Editing a nanobody against a DUF309 domain-containing protein

The target was a DUF309 domain-containing protein from the Cyanobacteriota/Melainabacteria group.

Target sequence: MNEKERMEEFLTGVGQFNRREFFECHETLEHLWTNDRSPERELIQGIIQIAVGYYHYLRSNRVGALKLLTRGLARVKKFQDKTMRLNIRQFALDVESNIHSIETSQVDTFPPITIPIIEVLQD

Starting nanobody, numbered sequentially along the chain: QVQLQESGGGSVQAGGSLRLSCVASGSISSIDYTDWYRQAPGKQRELVAGIRGNDKADYGDFVKGRFTISRDNAKNTVYLQMDSLKPEDTAVYYCAATTIGYGFLLKRYWGHGTQVTVSS

This is the structural model for those sequences.
Amino acid sequence: MNEKERMEEFLTGVGQFNRREFFECHETLEHLWTNDRSPERELIQGIIQIAVGYYHYLRSNRVGALKLLTRGLARVKKFQDKTMRLNIRQFALDVESNIHSIETSQVDTFPPITIPIIEVLQD
Amino acid sequence: QVQLQESGGGSVQAGGSLRLSCVASGSISSIDYTDWYRQAPGKQRELVAGIRGNDKADYGDFVKGRFTISRDNAKNTVYLQMDSLKPEDTAVYYCAATTIGYGFLLKRYWGHGTQVTVSS
Repeated sequence: MNEKERMEEFLTGVGQFNRREFFECHETLEHLWTNDRSPERELIQGIIQIAVGYYHYLRSNRVGALKLLTRGLARVKKFQDKTMRLNIRQFALDVESNIHSIETSQVDTFPPITIPIIEVLQD
Repeated sequence: QVQLQESGGGSVQAGGSLRLSCVASGSISSIDYTDWYRQAPGKQRELVAGIRGNDKADYGDFVKGRFTISRDNAKNTVYLQMDSLKPEDTAVYYCAATTIGYGFLLKRYWGHGTQVTVSS
């Protein structure tokens, strides 16, 4: 896979995330992640984990949501802005805020959260 | 591997009821979600109802109040009770199971589908 094809597939997965198509995002990025040997492989994995975390959140699975969001956030926070053209800092802040809201809520209720958009930076 | 077999479809008059069954076999302990989807000719497949291992259920907006999803753990069976059926409920109904594979990898398995036809 050349770099253009890699970036196109990555941005397809990001688009699916931003449309809240989290299962599809996971499938697209898993395909990319499986064969990626670059340092960004861990960023891709982190985004998959966050997507699966929000999938669990939307299915009212609090334990699954917290587990996957927390693991994915830890991976994403290792990367600087513009890695794979993303506004990583803002995304990480938004996910961290969501985790805090979920952690401090009552077990029988889910707090209102705004699931973030992954902003793709322009040159 | 998970195998799913649906049953209970058929033809019924508007206002009638049907109960669909989905029997799971194989690696069933890994199932997180069992869902019913439906697809009418020329339409996209849409979620009807879903149930988690802890029996928490969710429903598509169009279904609220008419259909009930339930589970019999002893039989590894998930049911969809459909009441007050309308002609627009005519579709192939599919059972789907979603498993958590390697931590963050999801897999979805589908049954073959069962036809529901509601006559006016």

All structures and binding outcomes here came from prediction, not measurement.

Variant 1. The starting nanobody, the first parent, received Asp32Ile in CDR1 and Lys107Arg in CDR3. Asp32 had only grazed target His56, and Lys107 had no lasting partner. The binder with both edits was predicted to bind more avidly than the parent, and replaced it. Ile32 still only grazed His56, whereas Arg107 formed a salt bridge with target Glu30. That charge pair was a plausible source of the gain, but neither edit was tried alone.

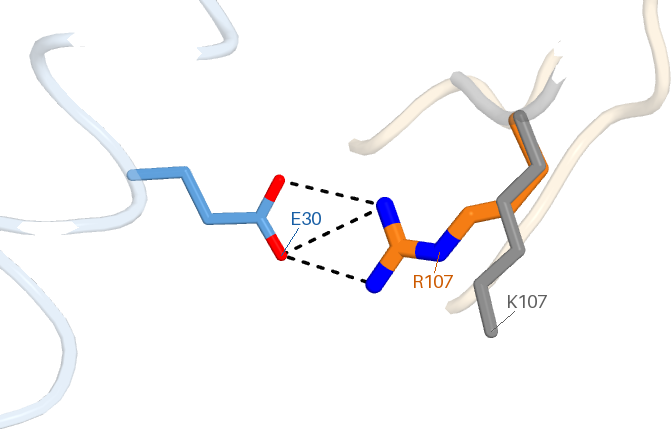
Lys107Arg is shown with target Glu30, with the old side chain in gray, the new one in orange and the target residue in blue. Throughout, dashed lines are the polar contacts of just the one model drawn; the discussion ignores those that don't recur across predictions.

Variant 2. Tyr33Ile in CDR1 was paired with Phe104Gly in CDR3. Binder Tyr33 had rested against target Tyr55, His56 and Arg59 and hydrogen-bonded to His56 and Asn61, while Phe104 had nestled against target Trp33, Gln45, Ile48 and Gln49. Once these edits were made, the predicted interaction was severely undermined, and the parent was kept. No reliable binding pose emerged. Losing both aromatic rings probably removed much of the buried surface, though their shares could not be separated.

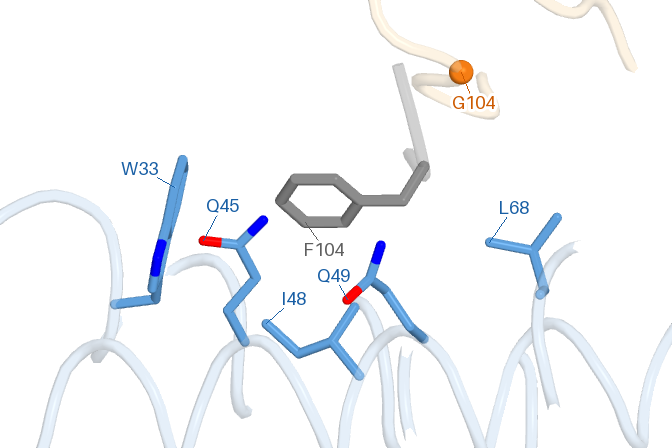
Phe104Gly is overlaid on the parent's pose, with target Trp33, Gln45, Ile48, Gln49 and Leu68.

Variant 3. Gly50Gln in CDR2 came with Phe104Leu. Binder Gly50 had brushed target Arg59, and Phe104 had occupied the patch around target Trp33 and Ile48. The computed verdict was that the pair strongly destabilized binding, so it was dropped. The binder could not be placed with confidence. Glutamine may have crowded a tight spot, or leucine may have been a poor substitute for a flat ring.

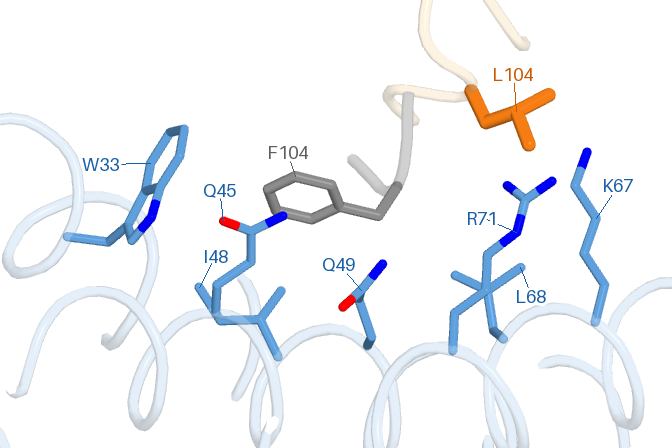
Phe104Leu is overlaid on the parent's pose, with target Trp33, Gln45, Ile48, Gln49, Lys67, Leu68 and Arg71.

Variant 4. Phe104Ser alone replaced the binder ring that had lain against target Trp33, Gln45, Ile48 and Gln49. This binder was expected to bind less avidly than the parent, which stayed. Ser104 made no consistent contact with the target. A small polar side chain presumably could not cover the nonpolar surfaces of tryptophan and isoleucine as phenylalanine had.

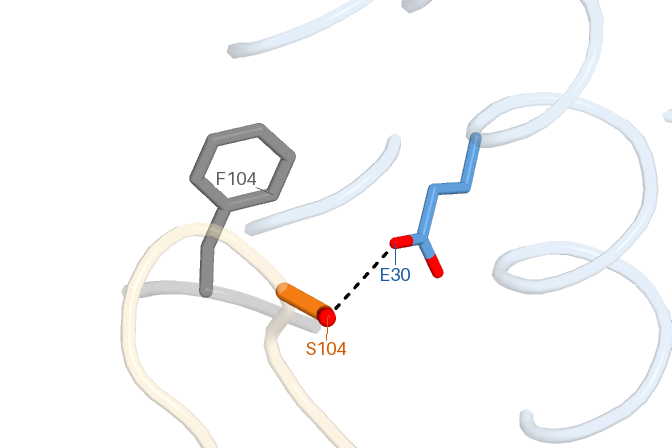
Phe104Ser is shown with target Glu30, with the parent overlaid on the variant's pose.

Variant 5. Thr98Ile changed a CDR3 residue that had made only glancing contact with target Phe23 and Tyr55. With this edit, the modelled interaction was strengthened, and the variant became the parent. Ile98 packed against Phe23. Isoleucine kept threonine's branched shape but traded the hydroxyl for a larger hydrocarbon group, which probably suited the aromatic neighbor better.

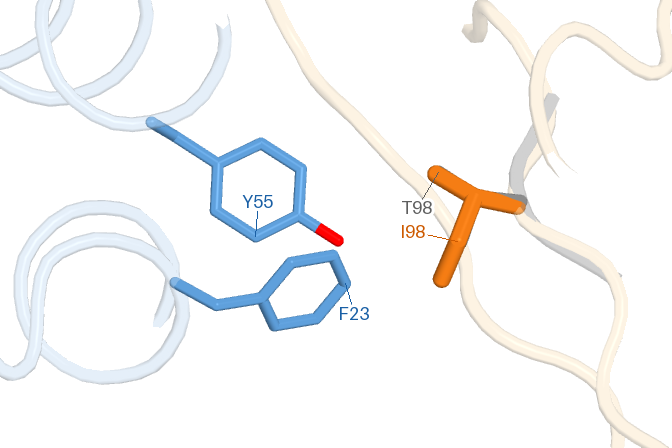
Thr98Ile is shown with target Phe23 and Tyr55.

Variant 6. Arg52His altered CDR2, where the arginine had hydrogen-bonded to the backbone of target Ser60 and leaned on Asn61, both in a loop. The change was predicted to be roughly neutral for binding and was not carried forward. His52 stayed against Asn61 and hydrogen-bonded to it in place of Ser60. One polar contact had apparently been exchanged for another of similar worth.

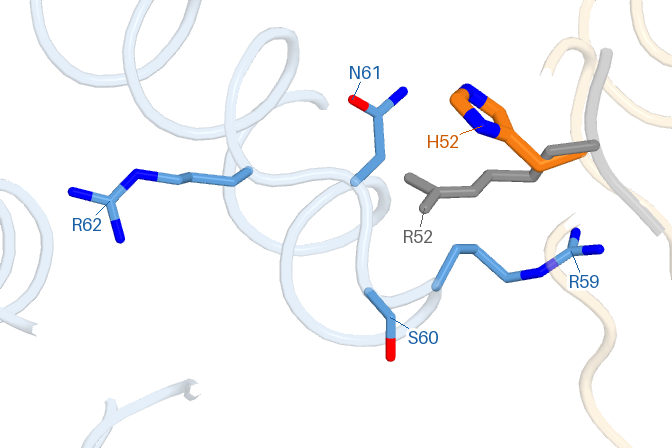
Arg52His is shown with target Arg59, Ser60, Asn61 and Arg62.

Variant 7. Tyr33Gln replaced the binder tyrosine that had packed against target Tyr55, His56 and Arg59 and hydrogen-bonded to His56 and Asn61. The resulting binder was predicted to bind far less avidly than the parent and was set aside. Its pose was too uncertain to reveal contacts. Glutamine could still offer hydrogen bonds, which suggested that tyrosine's rigid ring and the placement of its hydroxyl mattered.

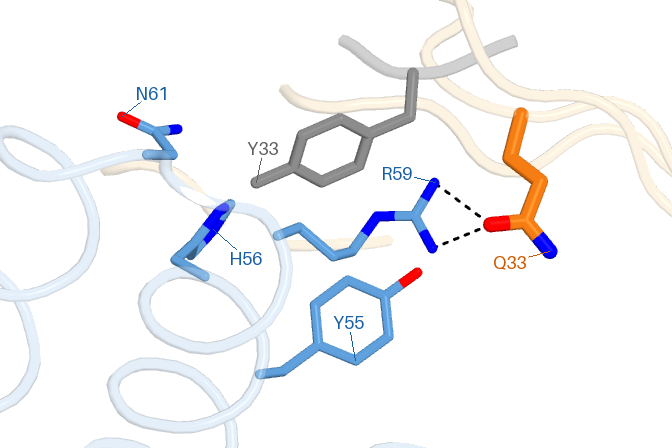
Tyr33Gln is shown with target Tyr55, His56, Arg59 and Asn61.

Variant 8. Tyr102Phe removed the hydroxyl from a CDR3 residue with no persistent target contact. After the edit, the computed interaction was about the same as in the parent, which was retained. Phe102 found no steady partner either, so the hydroxyl had probably contributed little to the interface.

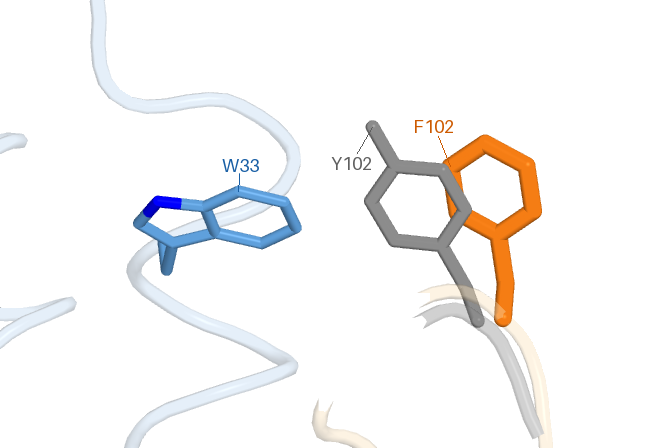
Tyr102Phe is shown with target Trp33.

Variant 9. Phe104Ala put a methyl group where the binder's ring had met target Trp33, Gln45, Ile48 and Gln49. The prediction classed this change as destabilizing for binding, and the parent stood. Ala104 touched target Leu68 instead, and binder Arg52 gained a hydrogen bond to target Asn61. These contacts apparently did not repay the loss of the ring. Taken with serine, alanine suggested that a small side chain was inadequate here, whether polar or not.

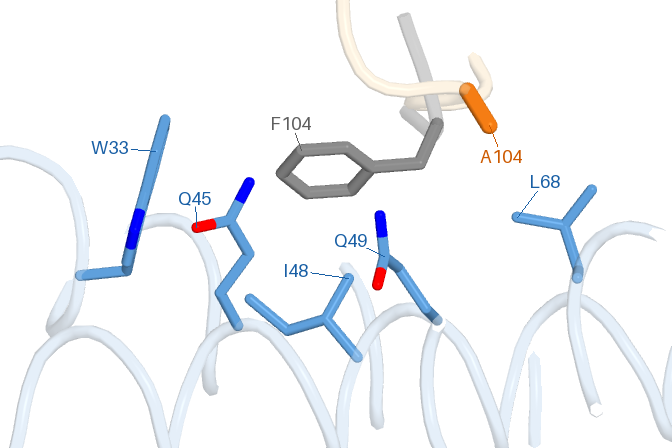
Phe104Ala is shown with target Trp33, Gln45, Ile48, Gln49 and Leu68.

Variant 10. Ile98Trp and Phe104Leu were combined in CDR3. Ile98 had sat against target Phe23, and Phe104 against the patch around target Trp33. The binder with this pair was expected to bind much less avidly than the parent and was discarded. No dependable pose was found. Tryptophan may have been too bulky, but Phe104Leu, shared with variant 3, was also suspect. Neither edit was tested by itself.

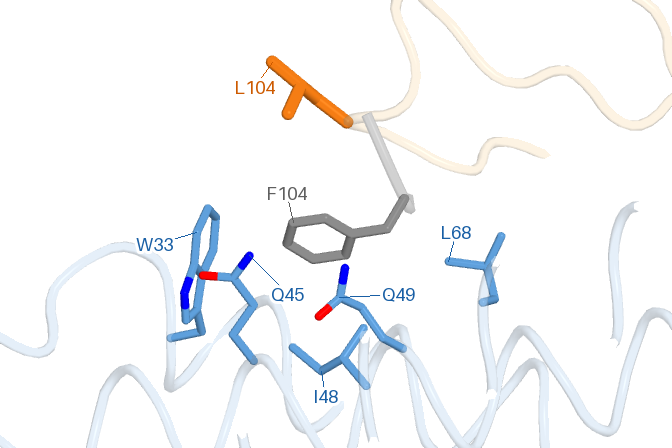
Phe104Leu is overlaid on the parent's pose, with target Trp33, Gln45, Ile48, Gln49 and Leu68.

Variant 11. Tyr33Arg introduced a positive charge where the binder's tyrosine had engaged target Tyr55, His56, Arg59 and Asn61. Once it was made, the predicted interaction was greatly weakened, and the parent remained. The binder had no well-defined placement. Repulsion from Arg59 was possible, but uncharged glutamine had also fared very badly, so loss of the tyrosine's fit was the simpler explanation.

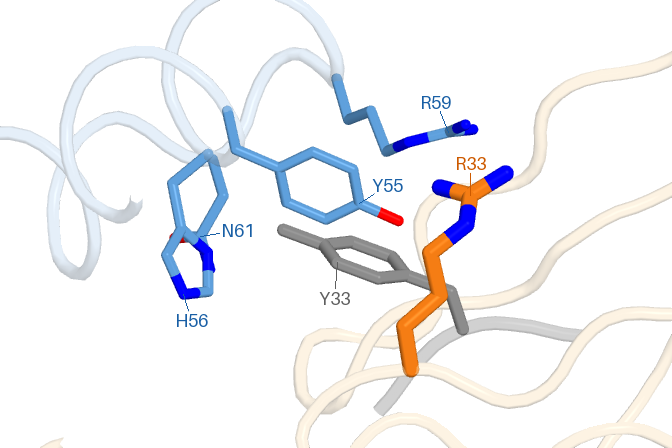
Tyr33Arg is shown with target Tyr55, His56, Arg59 and Asn61.

Variant 12. Leu105Val shortened a CDR3 side chain that had rested on target Glu30. The change was computed to destabilize binding and was not kept. Val105 still touched Glu30, but neighboring Phe104 left target Trp33, Gln45 and Ile48 for Lys67 and Leu68. Binder Arg52 also gained a hydrogen bond to target Asn61. Valine, which branches closer to the backbone, may have reshaped the loop and drawn the ring out of its preferred seat.

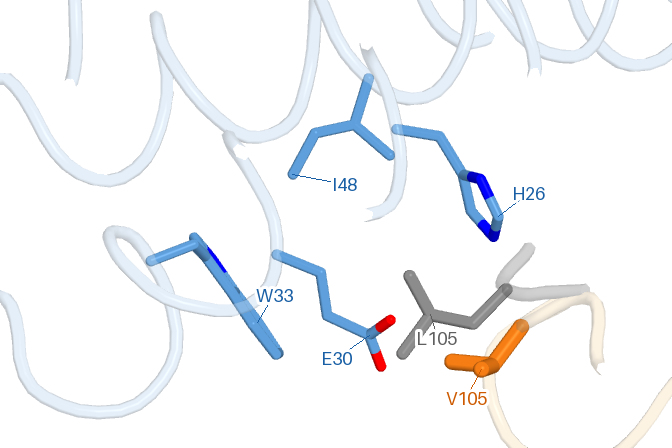
Leu105Val is shown with target His26, Glu30, Trp33 and Ile48.

Variant 13. Arg52Asn replaced the binder arginine that had bonded to the backbone of target Ser60 and lain against Asn61. This binder was predicted to bind more avidly than the parent and took its place. Asn52 hydrogen-bonded to the backbone of both target Arg59 and Ser60. Its compact amide seemed to match that stretch of main chain better than arginine or histidine had. Shedding positive charge was a less likely explanation by itself, since the mostly neutral histidine had brought no gain.

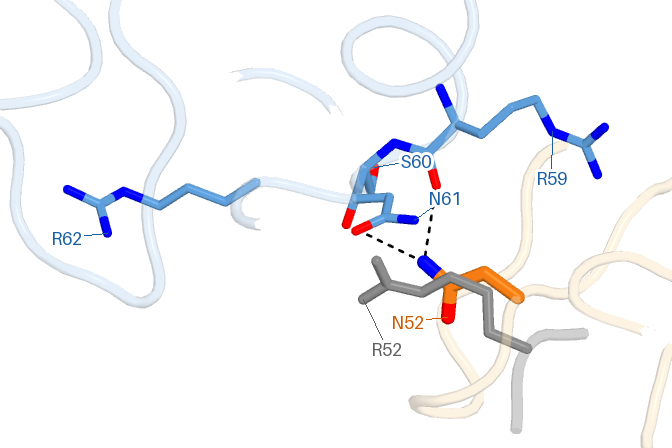
Arg52Asn is shown with target Arg59, Ser60, Asn61 and Arg62.

Variant 14. Leu105Arg placed a long, charged side chain where the binder's leucine had contacted target Glu30. With this edit, the modelled interaction was essentially preserved, and the parent was kept. Arg105 packed against Glu30 and formed a salt bridge with it, and binder Phe104 also reached Glu30. The added contacts did not explain the lack of improvement. Binder Arg107 already paired with that glutamate, so another positive charge may have added little.

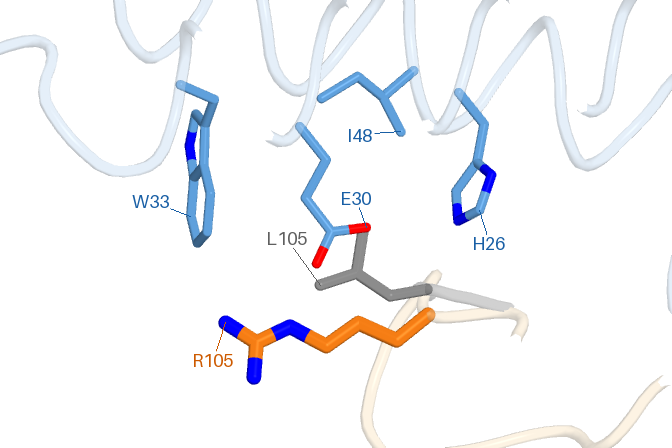
Leu105Arg is shown with target His26, Glu30, Trp33 and Ile48.

Variant 15. Leu105Val was joined by Leu106Ser in CDR3. Leu105 had touched target Glu30, while Leu106 had fitted among target Phe23, His26, Val52 and Tyr55, its backbone hydrogen-bonded to His26. The predicted verdict was a large destabilization of binding, and the pair was rejected. No trustworthy pose remained. Leu105Val alone had done less harm in an earlier parent, suggesting that removing Leu106's hydrophobic side chain added to the damage.

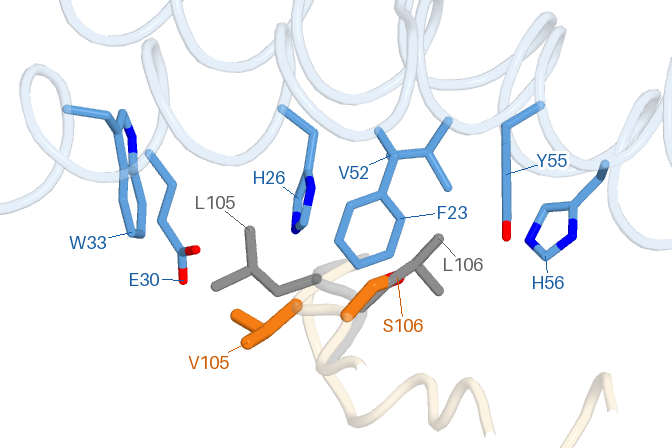
Leu106Ser and Leu105Val are shown with target Phe23, His26, Glu30, Trp33, Val52, Tyr55 and His56.

The best design overall was variant 13, which carried Asp32Ile, Arg52Asn, Thr98Ile and Lys107Arg. It was predicted to bind far better than the starting nanobody, with a confidently modelled interface.

Final sequence: QVQLQESGGGSVQAGGSLRLSCVASGSISSIIYTDWYRQAPGKQRELVAGINGNDKADYGDFVKGRFTISRDNAKNTVYLQMDSLKPEDTAVYYCAAITIGYGFLLRRYWGHGTQVTVSS

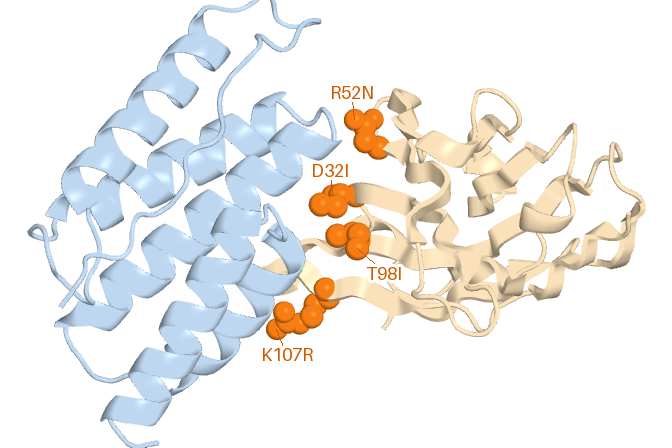
The whole final complex is shown with the target in pale blue, the binder in pale orange and the side chains that differ from the start as orange spheres.

Against this target, the predictions favored a binder anchored by aromatic and hydrophobic side chains on a largely helical surface. Position 33 called for tyrosine, combining packing and hydrogen bonds around target His56, and position 104 for phenylalanine against target Trp33 and Ile48. Binder Leu106 appeared to be a further anchor, although it was never edited alone. At position 98, nonpolar isoleucine was preferred to threonine beside target Phe23.

Around these anchors, the predictions favored well-placed polar groups: asparagine at binder position 52 for the backbone of target Arg59 and Ser60, and probably arginine at 107 for target Glu30. Binder Asp35 and Asp58 formed salt bridges with target Arg59, but their importance went untested. The predictions argued against replacing Tyr33 with a flexible polar or charged residue, shrinking Phe104 or probably Leu106, and putting valine at 105, where leucine and the longer arginine were both tolerated.